The target is bacterial ferrous iron transport protein A.

Target sequence: MESVMKLSECRSGDIVLITEIDSHVSGTLRLRELGVLEGVDLKVIKSSNPMLLHVNESRIALDRELAAAISVNYMVSASGNQTC

Starting nanobody, numbered sequentially along the chain: EVQLLESGGGLVQAGDSLRLSCAASGRSVSDLAMGWFRQAPGKEREFVAAIIGSGGATYYADSVKGRFTISRDNAKNTVYLQMNSLKPEDTAIYYCAADRFPGVIGVDDPDEYDYWGQGTQVTVSS

Structure prediction before any mutation:
């Protein structure tokens, strides 16, 4: 019953933990080179296109199509209920 | 092999507009993440603007937002930086940069861009 949440579905201000990156999608190797890895948390600064992310003290602009290849869980959201 | 060639720099007065061009060869500009950086004397290169993805999504540094516009012309394989309301603080060498993956870029880190032009000088006098 649990649905997989994608980074492309997140909103500005969300802090999420990356749980899986689909390695079959073009560009995911580049994401890993930029520090976007399973187990890394990130903050969504802007949920527009491009999405603007804060990862490891760097800002990354990401096309939303590629963001759909990244599975996440909330770490801390406006609700504050998720602990991962 | 990707090569980038900037043009359009020059000496202008505060309040003027200027358009920089970056002609690309070797690959289509729509298949690259494209950006502009600038370097003022005595400072490190700083991010100015980027255009990424097949739809041409744009992102700007806060210091230029609302004044500068990045665009691309796929028929001419060229990226432009339209600079309006120029200030003396905009004085710098402007560099065109590109990364081989069009959908993602580390916007603040010049080391994450694979290809660079030679730069074009923009000088804004008061």
């Amino acid at each position: 019953m649990e649905s997989v949440m994608k980074l492309s579905e997140c909103r500005s201000g969300d802090i999420v933990l990356i749980t899986e990156i689909d390695s079959h999608v073009s560009g995911t190797l580049r994401l890993r080179e930029l520090g976007v890895l399973e187990g890394v948390d990130l903050k969504v600064i802007k949920s527009s296109n491009p999405m603007l992310l804060h990862v490891n003290e760097s800002r990354i602009a990401l096309d939303r199509e590629l963001a759909a290849a990244i599975s996440v869980n909330y770490m801390v959201s406006a609700s504050g209920n998720q602990t991962c | 092999e990707v090569q980038l060639l900037e043009s359009g720099g020059g000496l202008v007065q505060a309040g003027d507009s200027l358009r920089l061009s970056c002609a690309a060869s070797g690959r289509s500009v729509s298949d690259l993440a494209m950006g502009w950086f600038r370097q003022a004397p005595g400072k490190e290169r700083e991010f100015v603007a980027a255009i990424i993805g097949s739809g041409g999504a744009t992102y700007y540094a806060d210091s230029v937002k609302g004044r500068f516009t990045i665009s691309r012309d796929n028929a001419k394989n060229t990226v432009y930086l339209q600079m309006n309301s120029l200030k003396p603080e905009d004085t710098a060498i402007y560099y065109c940069a590109a990364d081989r993956f069009p959908g993602v870029i580390g916007v603040d880190d010049p080391d994450e861009y694979d290809y660079w032009g030679q730069g074009t000088q923009v000088t804004v006098s008061s």

Structures and effects on binding all come from computation, not from experiment.

The first design changes binder Tyr59 to Arg, Gly103 to Ser and Asp108 to Ser. Tyr59, in CDR2, packs against target Leu52 and hydrogen-bonds to target Arg59. In CDR3, Gly103 makes a backbone hydrogen bond with target Asp63, and Asp108 forms a salt bridge with target Arg59. Predicted affinity is much lower, and no reliable binding arrangement emerges. Removing an acid and adding a base near the target's arginine may be unfavorable.

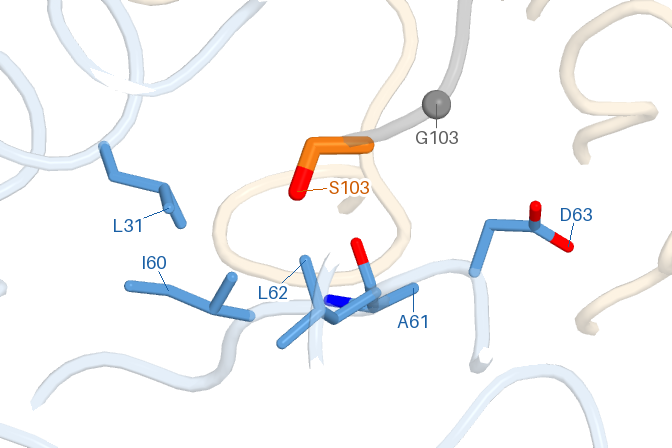
Gly103 to Ser, overlaid on the parent pose near target Ala61, Leu62 and Asp63, with the old side chain gray, the new one orange and target residues blue. Each close-up shows one of several predicted models, with close polar atoms joined by dashes; the text follows the consensus of the predictions, so the two can differ.

Again from the starting sequence, binder Ile52 goes to Ser, Asp99 to Glu and Ile105 to Tyr. Ile52 rests against target Pro50, Ala61 and Leu62, Asp99 pairs with target Arg30, and Ile105 bonds backbone to backbone with target Ala61. This design comes out far behind in the prediction. Its placement is uncertain; polar serine may suit the hydrophobic patch poorly, but no single substitution can be blamed.

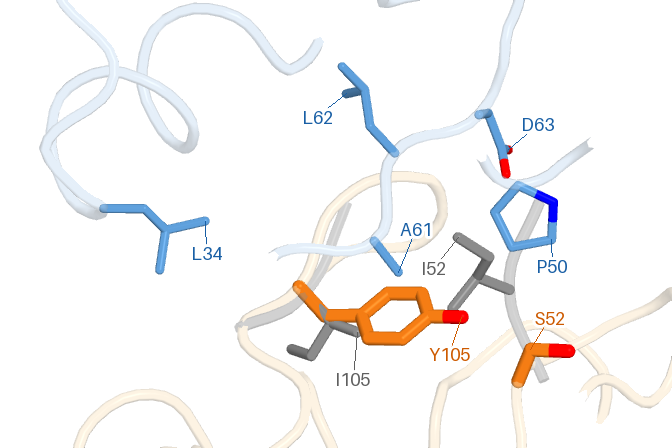
Ile105 to Tyr and Ile52 to Ser, with target Leu34, Pro50, Ala61 and Leu62.

Binder Asp108 to Tyr alters only the acid paired with target Arg59. Predicted affinity is lower. The ring still lies against that arginine, but the salt bridge is gone, as is binder Tyr59's hydrogen bond to it. Packing apparently cannot replace the complementary charge.

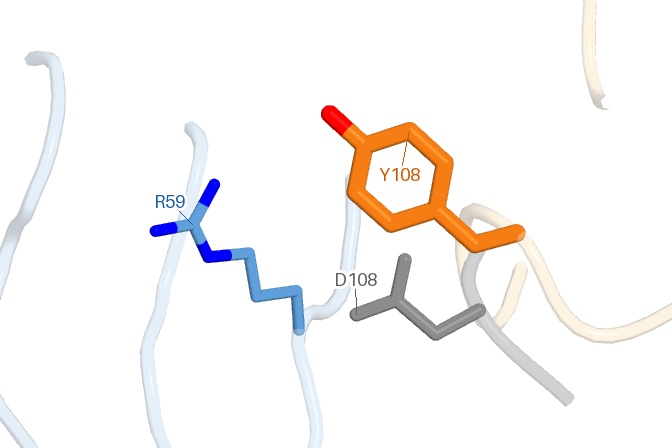
Asp108 to Tyr beside target Arg59.

Binder Ile52 to Val shortens the side chain facing target Pro50, Ala61 and Leu62. The design comes out ahead in the prediction and becomes the parent sequence. Of those neighbors, valine keeps only Pro50. Binder Thr58 gains a backbone hydrogen bond to target Lys46, while binder Tyr59 packs against that lysine and redirects its hydrogen bond from target Arg59 to the Pro50 backbone. Framework Lys65 no longer sits near the like-charged target Lys46. A smaller hydrophobic residue may let CDR2 settle more comfortably.

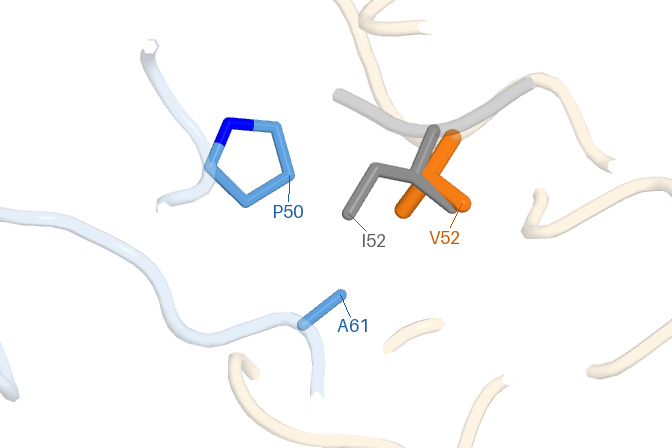
Ile52 to Val near target Pro50 and Ala61, with the old binder overlaid on the new pose.

On this Val52 parent, CDR3 Phe101 lies against target Pro50 and Asp63. With Phe101 to Asp, predicted affinity is far lower. The complex cannot be modelled reliably, perhaps because in this arrangement the substitution removes ring packing and brings an acid close to target Asp63.

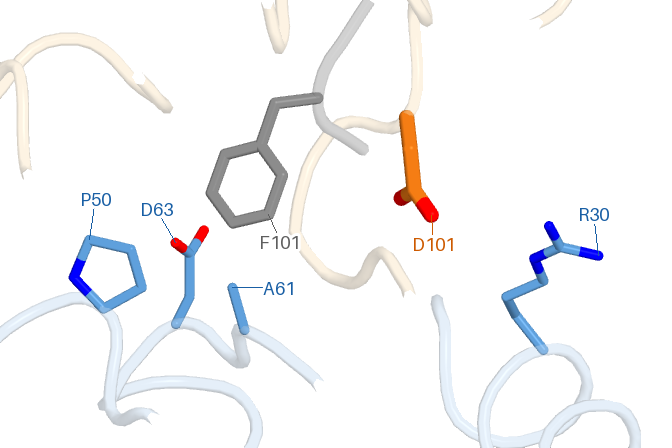
Phe101 to Asp, with target Arg30, Pro50, Ala61 and Asp63.

The next design combines binder Val52 to Trp, Tyr59 to Ala and Pro102 to Tyr. Val52 touches target Pro50, Tyr59 spans target Lys46, Pro50, Leu52 and Ala61, and Pro102 meets target Arg30. It falls well behind in the prediction, with no dependable pose. Tryptophan may crowd the site while alanine leaves a gap.

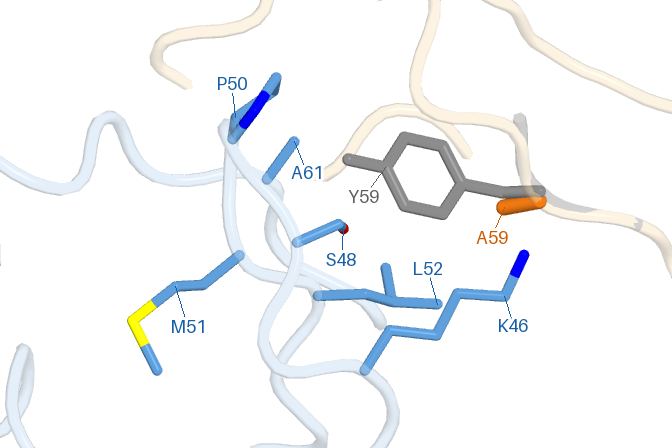
Tyr59 to Ala overlaid on the parent pose, near target Lys46, Pro50, Leu52 and Ala61.

Binder Thr58 to Tyr, Gly103 to Lys and Asp108 to Ser affect residues that contact target Lys46, Asp63 and Arg59, respectively. Predicted affinity is again much lower, and the binder's position is unresolved. Lysine could in principle pair with target Asp63, but any such benefit fails to carry the combination.

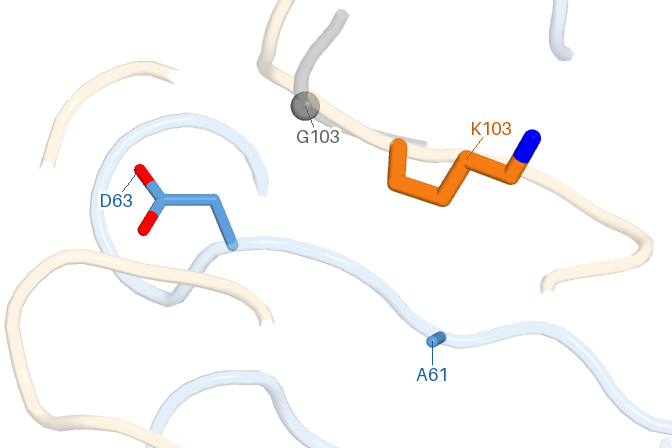
Gly103 to Lys beside target Ala61 and Asp63.

Another design takes binder Gly55 to Tyr, Pro102 to Glu and Gly103 to Phe. Gly55 grazes target Asn49 from CDR2, Pro102 leans on target Arg30, and Gly103 bonds to the backbone of target Asp63. The prediction puts it far behind, without a credible complex. Glycine and proline have unusual backbone preferences, so replacing them may reshape the loops.

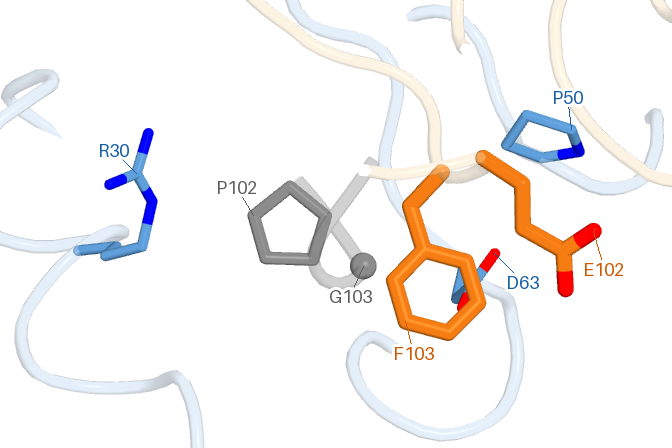
Gly103 to Phe and Pro102 to Glu overlaid on the parent pose, with target Arg30, Pro50 and Asp63.

Binder Gly55 to Arg, Ala57 to Val and Phe101 to Tyr enlarge residues next to target Asn49, Pro50 and Asp63. Predicted affinity is sharply lower. No trustworthy pose is found; crowding around the target's Pro50 loop is one possible cause.

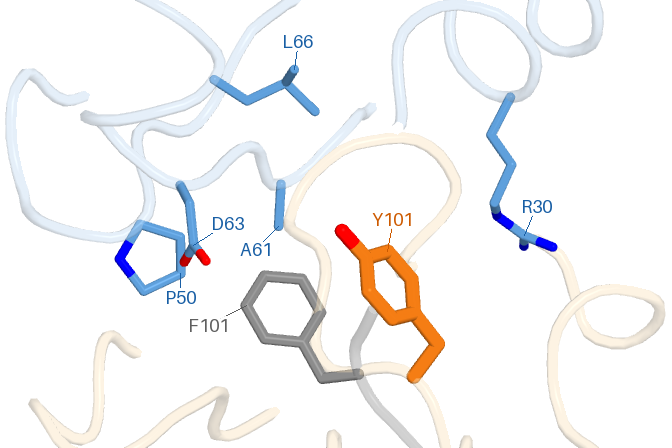
Phe101 to Tyr overlaid on the parent pose, near target Arg30, Pro50 and Asp63.

Binder Tyr59 to Ile, Gly103 to Leu and Glu112 to Tyr come next. Tyr59 covers target Lys46, Pro50, Leu52 and Ala61, Gly103 bonds to target Asp63, and CDR3 Glu112 forms a salt bridge with target Arg30. This design ends far behind in the prediction. Ile59 touches target Pro50 and Ala61, and Leu103 preserves the backbone bond while reaching target Leu66, so glycine is not essential for that bond. Tyr112 packs against target Leu34, but the lost salt bridge to Arg30 may outweigh the new packing.

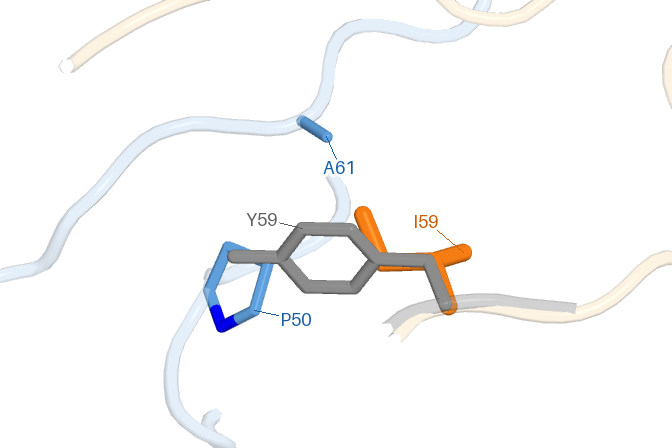
Tyr59 to Ile near target Pro50 and Ala61, with the old binder overlaid on the new pose.

Binder Ser54 to Thr changes a CDR2 residue with no consistent target contact. Predicted affinity is essentially unchanged, and the parent sequence stays. Threonine makes no lasting contact either, which probably explains the indifference.

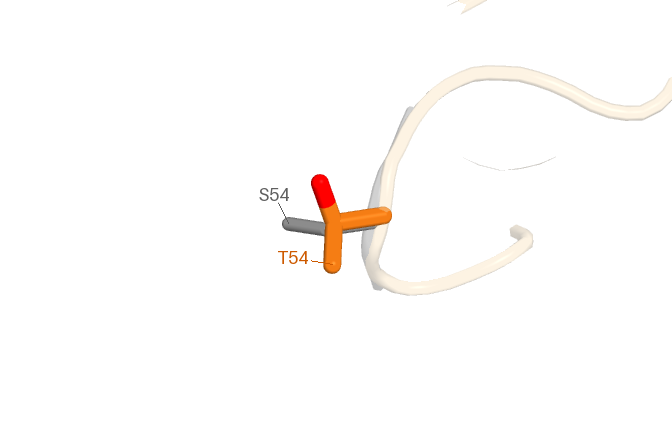
Ser54 to Thr, with no target residue close enough to be drawn.

Binder Thr58 to Leu replaces the residue whose backbone hydrogen-bonds to target Lys46. The result is far behind in the prediction, with no reliable placement. Leucine could make the same backbone bond, so the contacts do not explain this result.

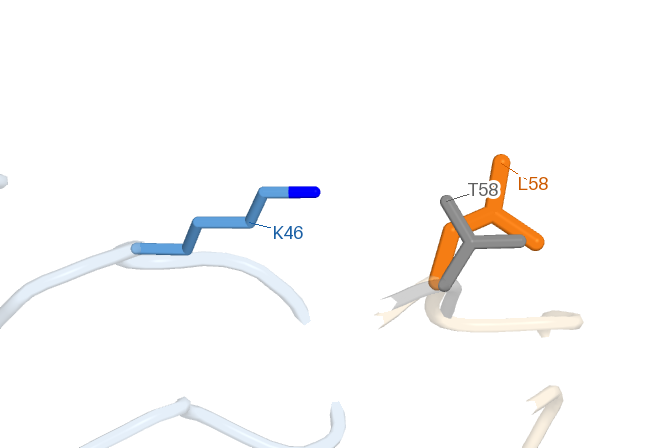
Thr58 to Leu overlaid on the parent pose, beside target Lys46.

The following design has binder Tyr59 to Leu, Gly106 to Met and Asp109 to Glu. Tyr59 contacts target Lys46, Pro50, Leu52 and Ala61; in CDR3, Gly106 only brushes target Leu34, Arg59 and Ile60, and Asp109 has no stable partner. Predicted affinity is higher, and all three substitutions enter the parent sequence. Leu59 keeps target Leu52, Met106 packs against target Leu34, Ser58 and Ile60, and Glu109 just reaches target Ser58. Binder Asp99 regains its salt bridge with target Arg30, although binder Thr58 loses its bond to target Lys46, and binder Tyr60 and Asp62 let go of target Arg59. Methionine plausibly fills space that glycine leaves empty, but its contribution is not isolated.

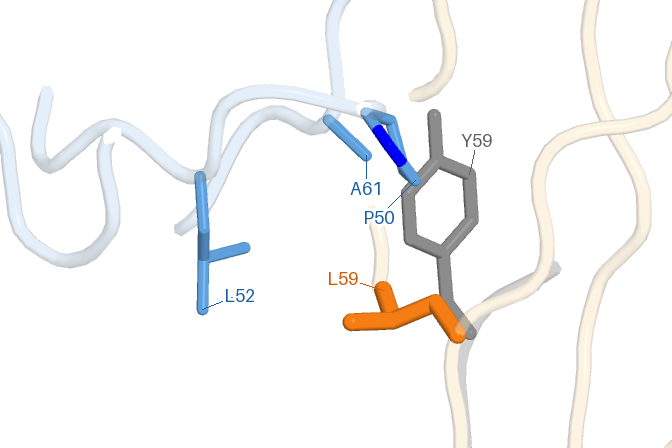
Tyr59 to Leu near target Pro50, Leu52 and Ala61, with the old binder overlaid on the new pose.

On this parent, binder Thr58 to Leu and Phe101 to Asp are made together. Thr58 now only skims target Asn49 and Pro50, and Phe101 lies against target Ser26, Gly27 and Arg30. The pair comes out ahead in the prediction and is carried forward. Leu58 remains peripheral, Asp101 packs against target Arg30, and binder Val52 reaches target Leu62. Each substitution alone lowered predicted affinity greatly on the previous parent, so context probably matters: position 101 now faces a positive arginine rather than target Asp63, and position 58 has no bond to target Lys46 to disturb.

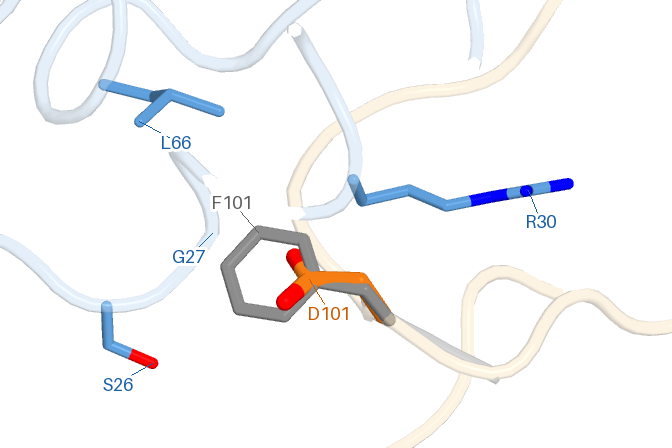
Phe101 to Asp, with target Ser26, Gly27, Arg30 and Leu66.

In the updated parent sequence, CDR3 Arg100 forms a salt bridge with target Glu33 and lies against the like-charged target Arg30. With Arg100 to Phe, predicted affinity is lower. The ring finds no steady contact, suggesting that the salt bridge is worth more than relief from the repulsion.

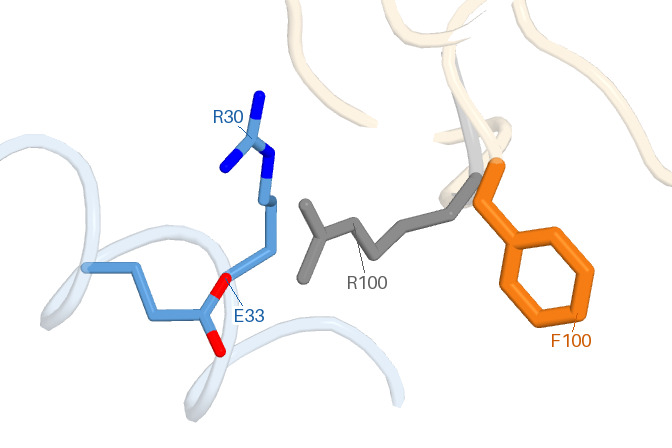
Arg100 to Phe, with target Arg30 and Glu33.

Binder Arg100 to Asp reverses the charge beside the same target residues, Arg30 and Glu33. This design comes out behind in the prediction. Aspartate engages neither consistently, which again points to the long, positive side chain reaching Glu33 as the useful feature.

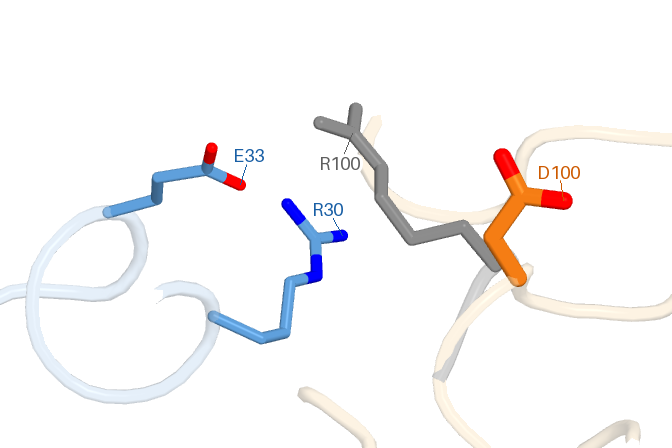
Arg100 to Asp, with target Arg30 and Glu33.

The best design carries Ile52 to Val, Thr58 to Leu, Tyr59 to Leu, Phe101 to Asp, Gly106 to Met and Asp109 to Glu. Its predicted affinity is much higher than that of the starting nanobody, and its interface is modelled with confidence.

Final sequence: EVQLLESGGGLVQAGDSLRLSCAASGRSVSDLAMGWFRQAPGKEREFVAAIVGSGGALLYADSVKGRFTISRDNAKNTVYLQMNSLKPEDTAIYYCAADRDPGVIMVDEPDEYDYWGQGTQVTVSS

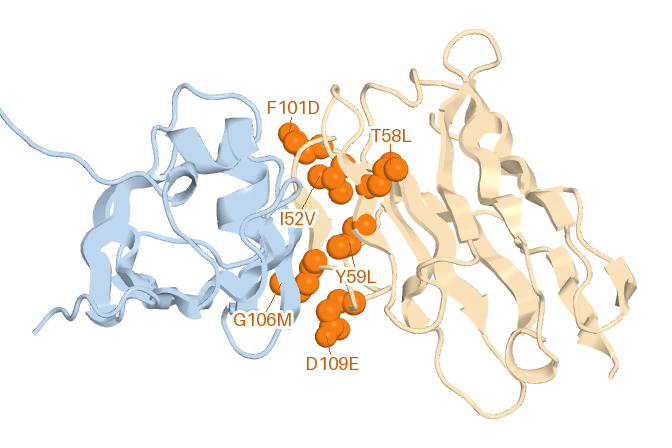
The final complex, with the target pale blue, the binder pale orange and side chains that differ from the start as orange spheres.

The predictions favor a binder whose CDR3 runs along the target's strand, with the backbones of Gly103, Ile105 and Val107 hydrogen-bonded to target Asp63, Ala61 and Arg59. Hydrophobic side chains cover the neighboring surface: binder Val104 against target Leu31, Leu34, Leu62 and Leu66, and binder Met106 against target Leu34 and Ile60. In CDR2, small nonpolar Val52 and Ala57 suit target Pro50. Complementary charges surround this core, with binder Asp99 and Glu112 paired to target Arg30, binder Asp108 to target Arg59, and binder Arg100 to target Glu33.

The predictions disfavor giving up the charge at binder position 100 or 108. Every design that replaces Gly103 also falls behind, though always alongside other substitutions. Leucine at binder position 58 and aspartate at 101 are favored only together on the later parent, so neither should be transferred without checking what it would face.